# Designing a minibinder for glutathione-specific gamma-glutamylcyclotransferase

Our target was glutathione-specific gamma-glutamylcyclotransferase from Rhodobacterales.

Target sequence: MTHHFFGYGSLVNRATHSYPNARPATLRGWRRAWVHTPDLTRSFLSVIPDPTCTIMGLVAEVPGGDWSALDLREQGYTRSPDHAMVGDHPHPIQVYAVPGGNPPSDHAPILLSYLDAVIQGFLIEYGHQGTSHFFSTTTGWNAPILDDRAAPQYPRAQRLSDAELAVVDAGLRTARG

Starting binder: SKLYKFANGVVSEEAIQRKLNRLEELMDEDTTEEEREIVETVKEALEKGTVSEEDNEKLQKLYDKFMIKFFR

Backbone model:
């Protein structure tokens, strides 16, 4: 019975949700990608098939198999079954992705407040090494950046320390360089 | 159905209507008067087939804001 999700973006940050039994995990065969749905002019994270790539993330439980709240949070995404590795053991999960995947565009910037929340989650779960892996296993960094830190547009925006902000800024420079 | 051809892309009359419908579903007591005016202006323009590029840009920014607020 598949009542677990694999989070690879903001769901990695436990401050953005209260799903229980969260554990670090990896998902083989996927690459993280910045995409947008056709209706929005903002980019968010999705995944695309890549048999050469393994991504880091978080597996957590959906209590009672009641996916309604998470499906609402992930409106515009479709979930599909897969298996994530928790330690040495494959664990059945659902992973959300935008169907068809729209590449980033000059008119769909990444919200910096959203990226901040994602990177804080990776720092907590995986430290600097896993955060570097996040940047290197994500594509679409040519997307514009909207610096909304002074007035965050992402509703689950987090307060980052100066050290955390420096990690985001440095990783972003390297990924875009 | 009518297509609006703007500098940054083509948008159908139906796409504009869908954004308006979604915004009206999501608007609440915290929605500002300025935001309500954007919606009403675009509604009137859409009914007349006269949506301007500026109208569409304002609508799109508002739609992005609300969808992200409620569904991300």
């Amino acid at each position: 019975m598949t009542h677990h999700f694999f989070g690879y973006g903001s769901l990695v940050n436990r401050a953005t949700h209260s799903y229980p039994n969260a554990r670090p995990a990896t998902l083989r065969g996927w690459r993280r990608a910045w995409v947008h749905t056709p209706d929005l002019t903002r980019s968010f994270l999705s995944v695309i098939p890549d048999p050469t790539c393994t991504i880091m993330g978080l597996v957590a439980e959906v209590p009672g198999g009641d996916w309604s709240a998470l499906d609402l949070r992930e409106q515009g995404y479709t979930r599909s079954p897969d298996h994530a590795m928790v330690g040495d053991h494959p664990h059945p999960i659902q992973v959300y992705a935008v169907p068809g995947g729209n590449p980033p565009s000059d008119h769909a910037p990444i919200l910096l407040s959203y990226l901040d929340a994602v990177i804080q989650g990776f720092l907590i779960e995986y430290g600097h090494q896993g955060t570097s892996h996040f940047f290197s296993t994500t594509t679409g960094w040519n997307a514009p950046i909207l610096d909304d830190r002074a007035a965050p547009q992402y509703p689950r925006a987090q307060r980052l320390s100066d050290a955390e902000l420096a990690v985001v800024d440095a990783g972003l420079r390297t990924a875009r360089g | 159905s009518k297509l609006y051809k703007f500098a940054n892309g083509v948008v159908s009359e139906e796409a504009i209507q869908r954004k308006l419908n979604r915004l009206e579903e999501l608007m609440d007591e915290d929605t500002t008067e300025e935001e309500r005016e954007i919606v009403e202006t675009v509604k009137e323009a859409l009914e007349k087939g006269t949506v301007s590029e500026e109208d569409n840009e304002k609508l799109q920014k508002l739609y992005d804001k609300f969808m992200i607020k409620f569904f991300r």

Every structure and change in binding here was predicted by computation, and none was measured.

## Helix 3 and the loop around target T41

Let's begin with Y63F and I68L, both in binder helix 3. Y63 had hydrogen-bonded to target D39, while I68 lay against target R42, L111, Q153 and P155. This variant underperformed the starting design in silico. Phenylalanine lacked the bonding hydroxyl, and leucine traded target R42 and Q153 for F44 and R156. Either change could have been responsible.

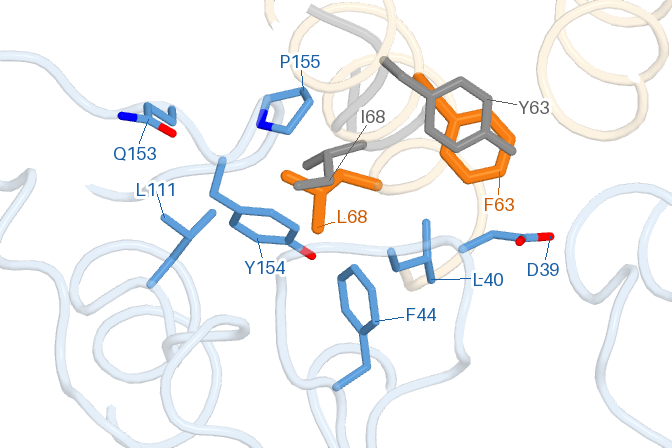
I68L and Y63F near target D39, L40, L111 and P155, with old side chains gray, new ones orange and target residues blue. These views use one predicted model apiece and draw its polar contacts as dashes; some don't hold up in repeat predictions, and the text doesn't count them.

Next came Q60F with I68M. Binder Q60 had bonded to the backbone of target D39 and leaned on T41. The pair underperformed badly, and the binder could not be placed reliably, leaving no contacts to interpret.

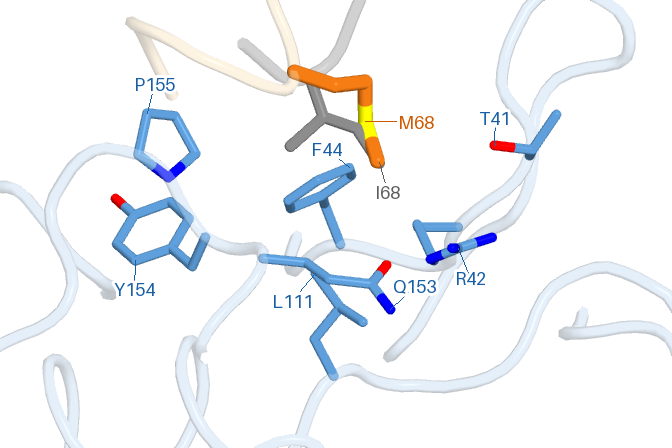
I68M near target R42, L111, Q153 and P155.

What about D64N? This binder aspartate had rested on target T41, hydrogen-bonding to its backbone and side chain. The variant underperformed the start. Asparagine kept both bonds, so the cost may have come from looser packing or the missing charge.

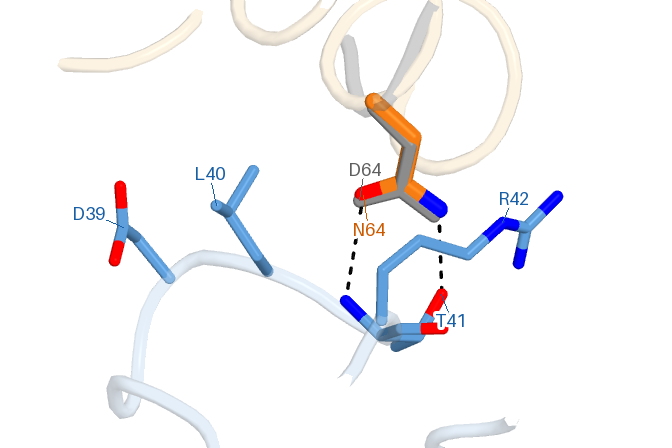
D64N beside target L40, T41 and R42.

N8T changed a binder loop residue with no lasting target contact. It outperformed the start in silico and became the best design so far. Threonine made no lasting contact either, but binder R18 gained a salt bridge to target D39, binder F71 and R72 added contacts, and binder Y63 lost its hydrogen bond. The effect was presumably indirect.

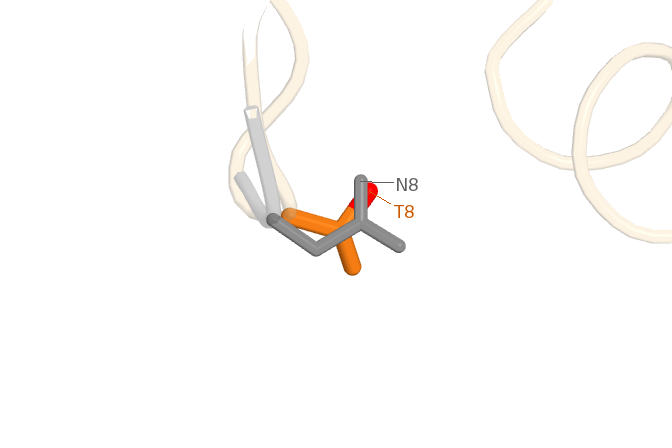
N8T, with the old binder laid onto the new pose and no target residue close enough to draw.

With T8 carried forward, D64N was tried again. By now the aspartate also touched target L40 and formed a salt bridge with R42. The variant underperformed the best design so far by a wide margin. The bonds to target T41 survived, but the bridge disappeared and the binder shifted. Losing a charge probably cost more once that charge had a partner.

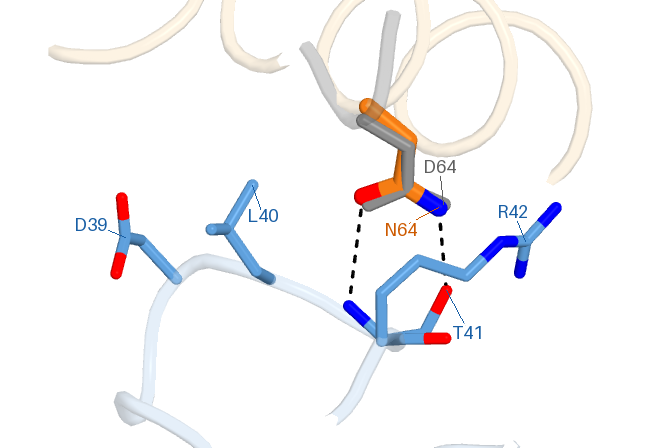
D64N in the T8 design, near target T41 and R42.

## The binder's tail and its neighbors

The next variant combined A15S in helix 1 with R72H at the binder's tip. A15 had only grazed target D39, while R72 lay against target L11, Y77 and Y96 and bonded to L70 and Y114. Together they outperformed the T8 design in silico, and both were carried forward into the new best design so far.

Serine's hydroxyl now bonded to target D39. Histidine settled among target Y8, L11, E74, Y77 and Y96, its ring bonding to E74 and the Y8 backbone, its own backbone to S10 and Y77. A compact ring that can donate and accept hydrogen bonds plausibly suited this partly polar pocket, though we cannot divide the credit between the mutations.

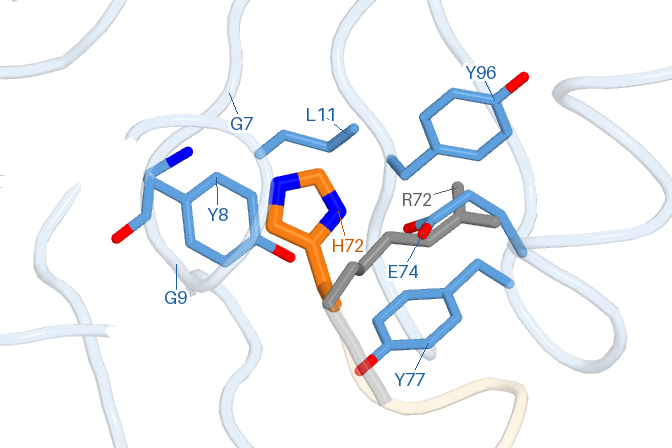
R72H among target Y8, L11, E74, Y77 and Y96.

Now consider K69W with F71D. Both binder residues had bonded through their backbones to target R156, and F71 nestled against target L40, R42, F44 and Y114. This variant underperformed severely. Tryptophan added packing against target P155 and R156, but aspartate made hardly any contact. Putting a charge in place of a well-packed ring was a likely cause, though it was not tested alone.

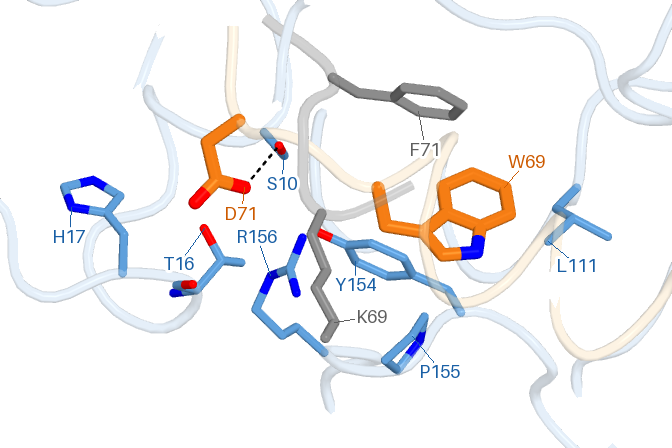
F71D and K69W near target S10, Y154, P155 and R156, with the old binder laid onto the new pose.

Another variant paired K19M with K69G. Binder K19 had rested against target D39, and binder K69 had its backbone bond to target R156. The result was a large underperformance. Glycine kept that bond, but methionine only brushed target D39, which also lost its bonds to binder S15 and R18. Removing a positive charge there may have hurt, and glycine may have loosened helix 3.

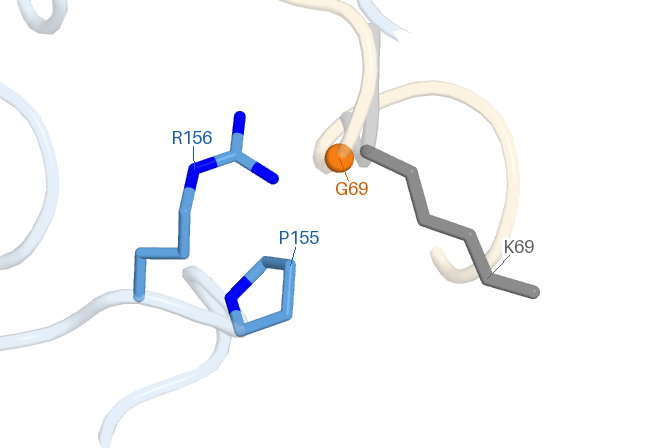
K69G beside target P155 and R156.

K19R alone changed that same neighbor of target D39. It performed on a par with the best design so far and was not kept. Arginine made the same contact, suggesting that either long, positive side chain would serve.

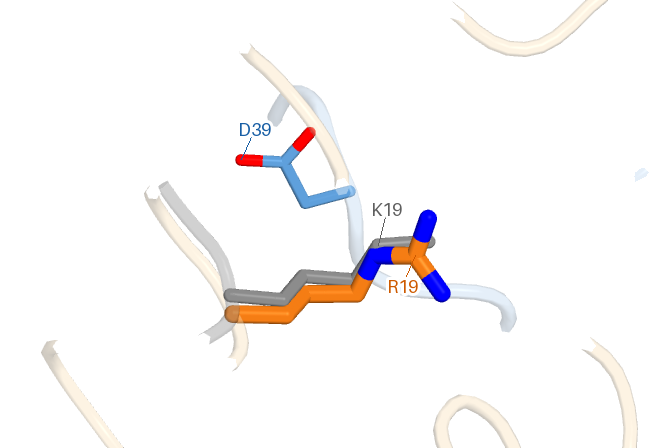
K19R beside target D39.

Back at the tip, H72F replaced the histidine bonded to target Y8 and E74. In silico, it underperformed heavily. Phenylalanine left the pocket for target S43, F44, Y114 and Y154, and nearby binder residues lost contacts. Its ring could not form histidine's hydrogen bonds, which probably explains the move.

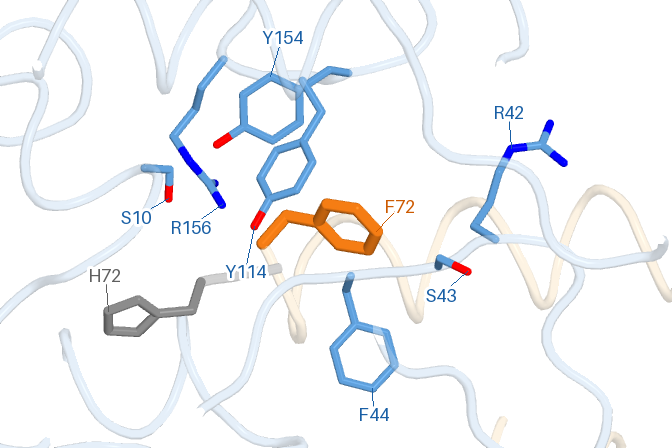
H72F near target S43, F44, Y114 and Y154.

## Helix 1 and target D39 and Q75

R18H altered the binder arginine that formed a salt bridge with target D39. The variant underperformed. Histidine scarcely reached that aspartate, and binder S15 and K19 lost hold of it too. A shorter, mostly neutral side chain apparently could not sustain this cluster.

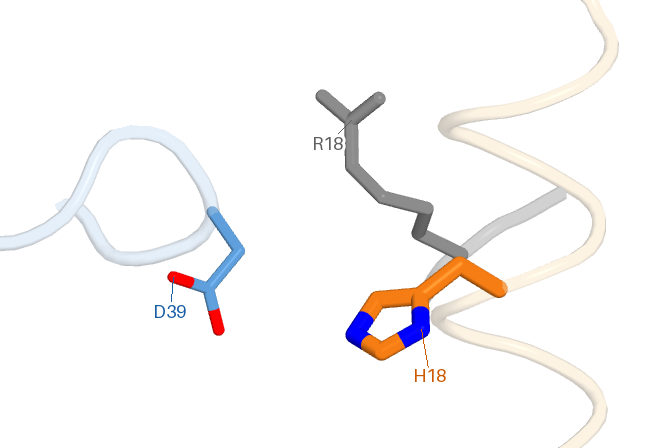
R18H beside target D39.

Farther along the helix, L26K replaced a leucine at the fringe of target Q75. This mutation underperformed in silico. Lysine gained a hydrogen bond to that glutamine while binder R22 lost its own, so the new bond may merely have displaced a more useful one.

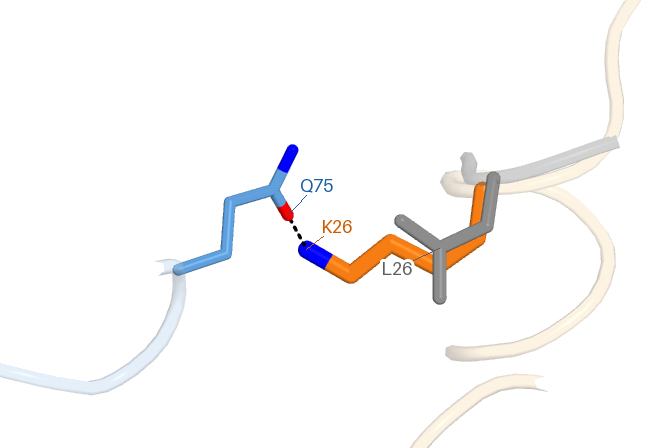
L26K beside target Q75.

Then R22K was combined with H72F, changing the binder's partners for target Q75 and for target Y8 and E74. The pair greatly underperformed the best design so far. Lysine found no stable contact, and phenylalanine again moved toward target F44 and Y114. Since H72F alone had been very costly, we cannot tell what R22K added.

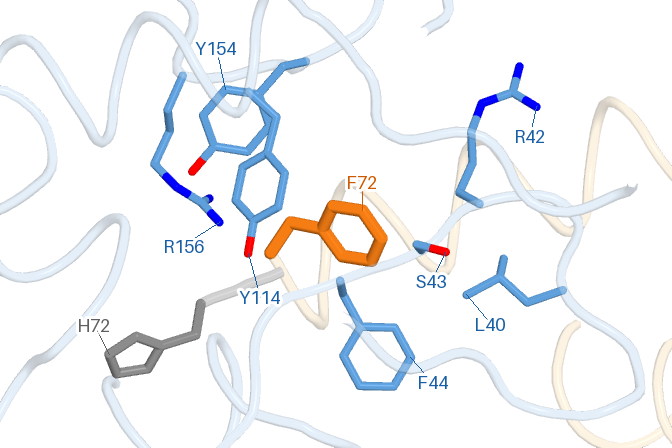
H72F near target L40, F44, Y114 and Y154, with the old binder laid onto the new pose.

R22N with D64Q changed the same arginine, along with the aspartate that held target T41 and R42. This variant underperformed sharply, yielding no trustworthy arrangement of the complex. Both mutations removed a charge and altered reach, and either might have mattered.

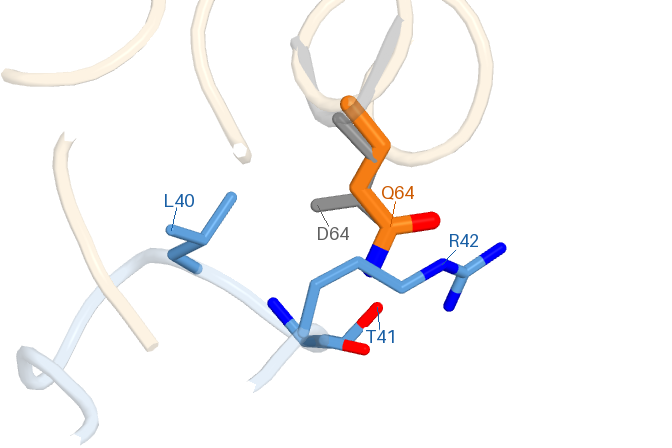
D64Q near target L40, T41 and R42, with the variant laid onto the earlier design's pose.

And S15N? The binder's serine had hydrogen-bonded to target D39. Asparagine underperformed it in silico. The bond remained, so the contacts did not explain the difference.

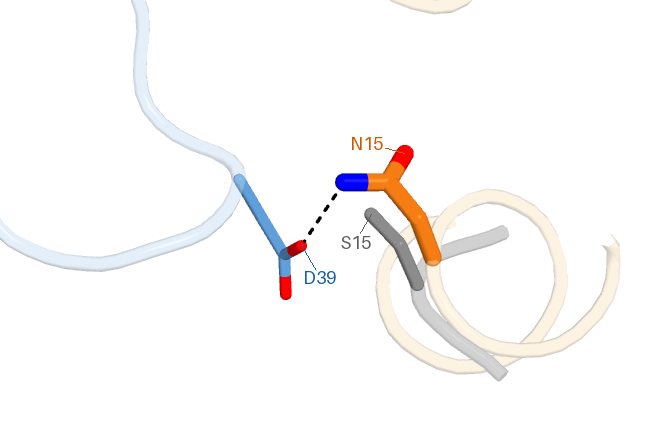
S15N beside target D39.

## Along helix 3 to the tip

I68H replaced the isoleucine tucked against target R42, L111, Q153 and P155. It underperformed by a large margin, and no dependable placement emerged. A flat, polar ring may have fitted poorly where a branched hydrocarbon had been.

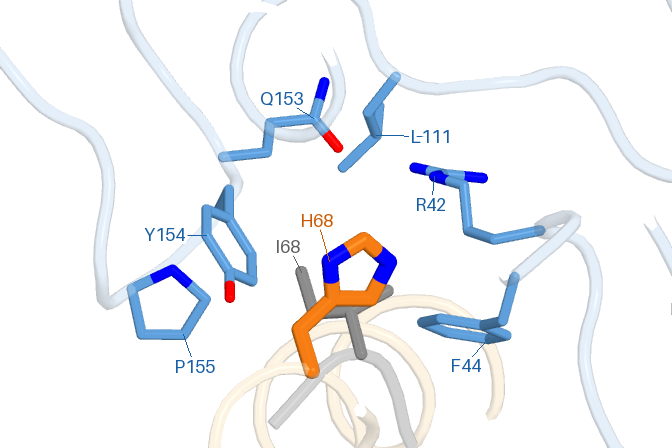
I68H near target R42, L111, Q153 and P155.

H72W put a larger ring in place of the histidine held by target Y8 and E74. The variant strongly underperformed. Like phenylalanine, tryptophan moved over to target F44, Y114 and Y154. It could still donate a hydrogen bond, so the pocket seemingly needed histidine's size or its particular arrangement of nitrogens.

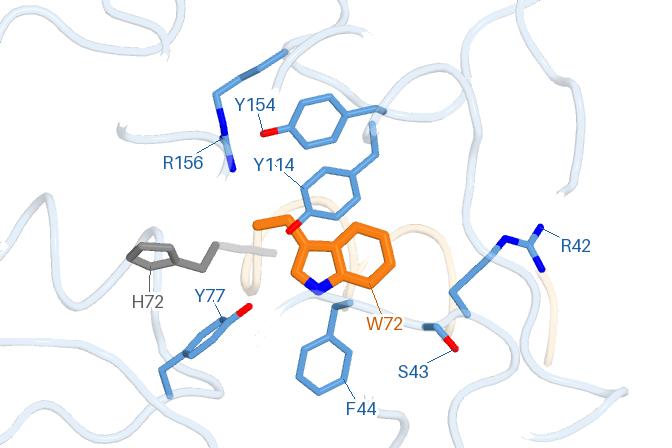
H72W near target R42, F44, Y114 and Y154.

Q60H and D64Y changed two binder residues that together bonded to target D39, T41 and R42. In silico, the pair underperformed drastically, leaving the binder's position uncertain. The rings may have crowded this target loop, but there were no reliable contacts to confirm it.

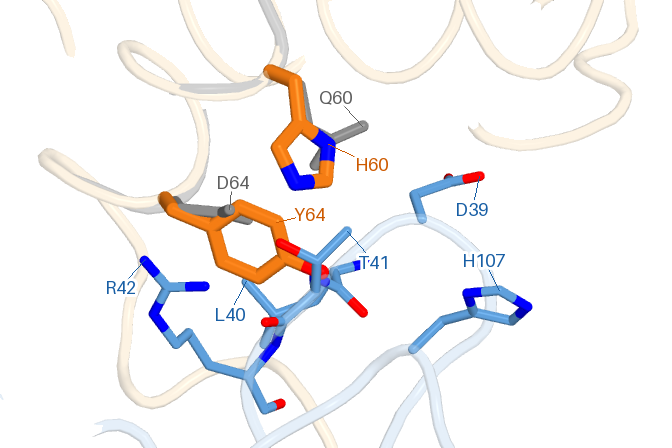
D64Y and Q60H near target D39, T41 and R42, with the variant laid onto the earlier design's pose.

## What this target wants from a binder

The best design overall carried N8T, A15S and R72H. It far outperformed the start in silico, and its interface was predicted with confidence.

Final binder: SKLYKFATGVVSEESIQRKLNRLEELMDEDTTEEEREIVETVKEALEKGTVSEEDNEKLQKLYDKFMIKFFH

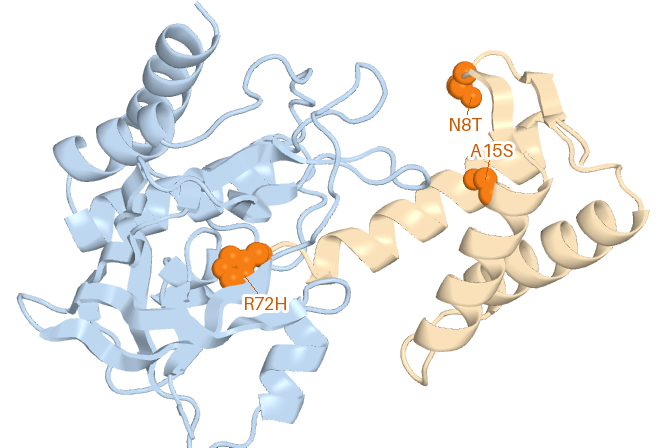
The final complex, with the target pale blue, the binder pale orange and the side chains changed by N8T, A15S and R72H as orange spheres.

So what did the predictions favor? At the binder's tip, they favored histidine at 72, bonding to target Y8 and E74, beside phenylalanine at 71 against target F44 and Y114. On helix 3, they preferred aspartate at 64 for target T41 and R42, and isoleucine at 68 for target L111 and P155. Binder Q60, Y63 and K69 also stayed, although, like F71, they were changed only in pairs.

On helix 1, the predictions favored surrounding target D39 with a small serine at 15, arginine at 18 and either lysine or arginine at 19, while binder R22 held target Q75. Away from the interface, they preferred threonine to asparagine at binder position 8.

They argued against larger rings at 72, a neutral residue at 64, histidine at 18 or 68, and a competing lysine at 26. Keeping or adding one hydrogen bond was no guarantee of better predicted binding, so each mutation had to be judged together with what happened to its neighbors.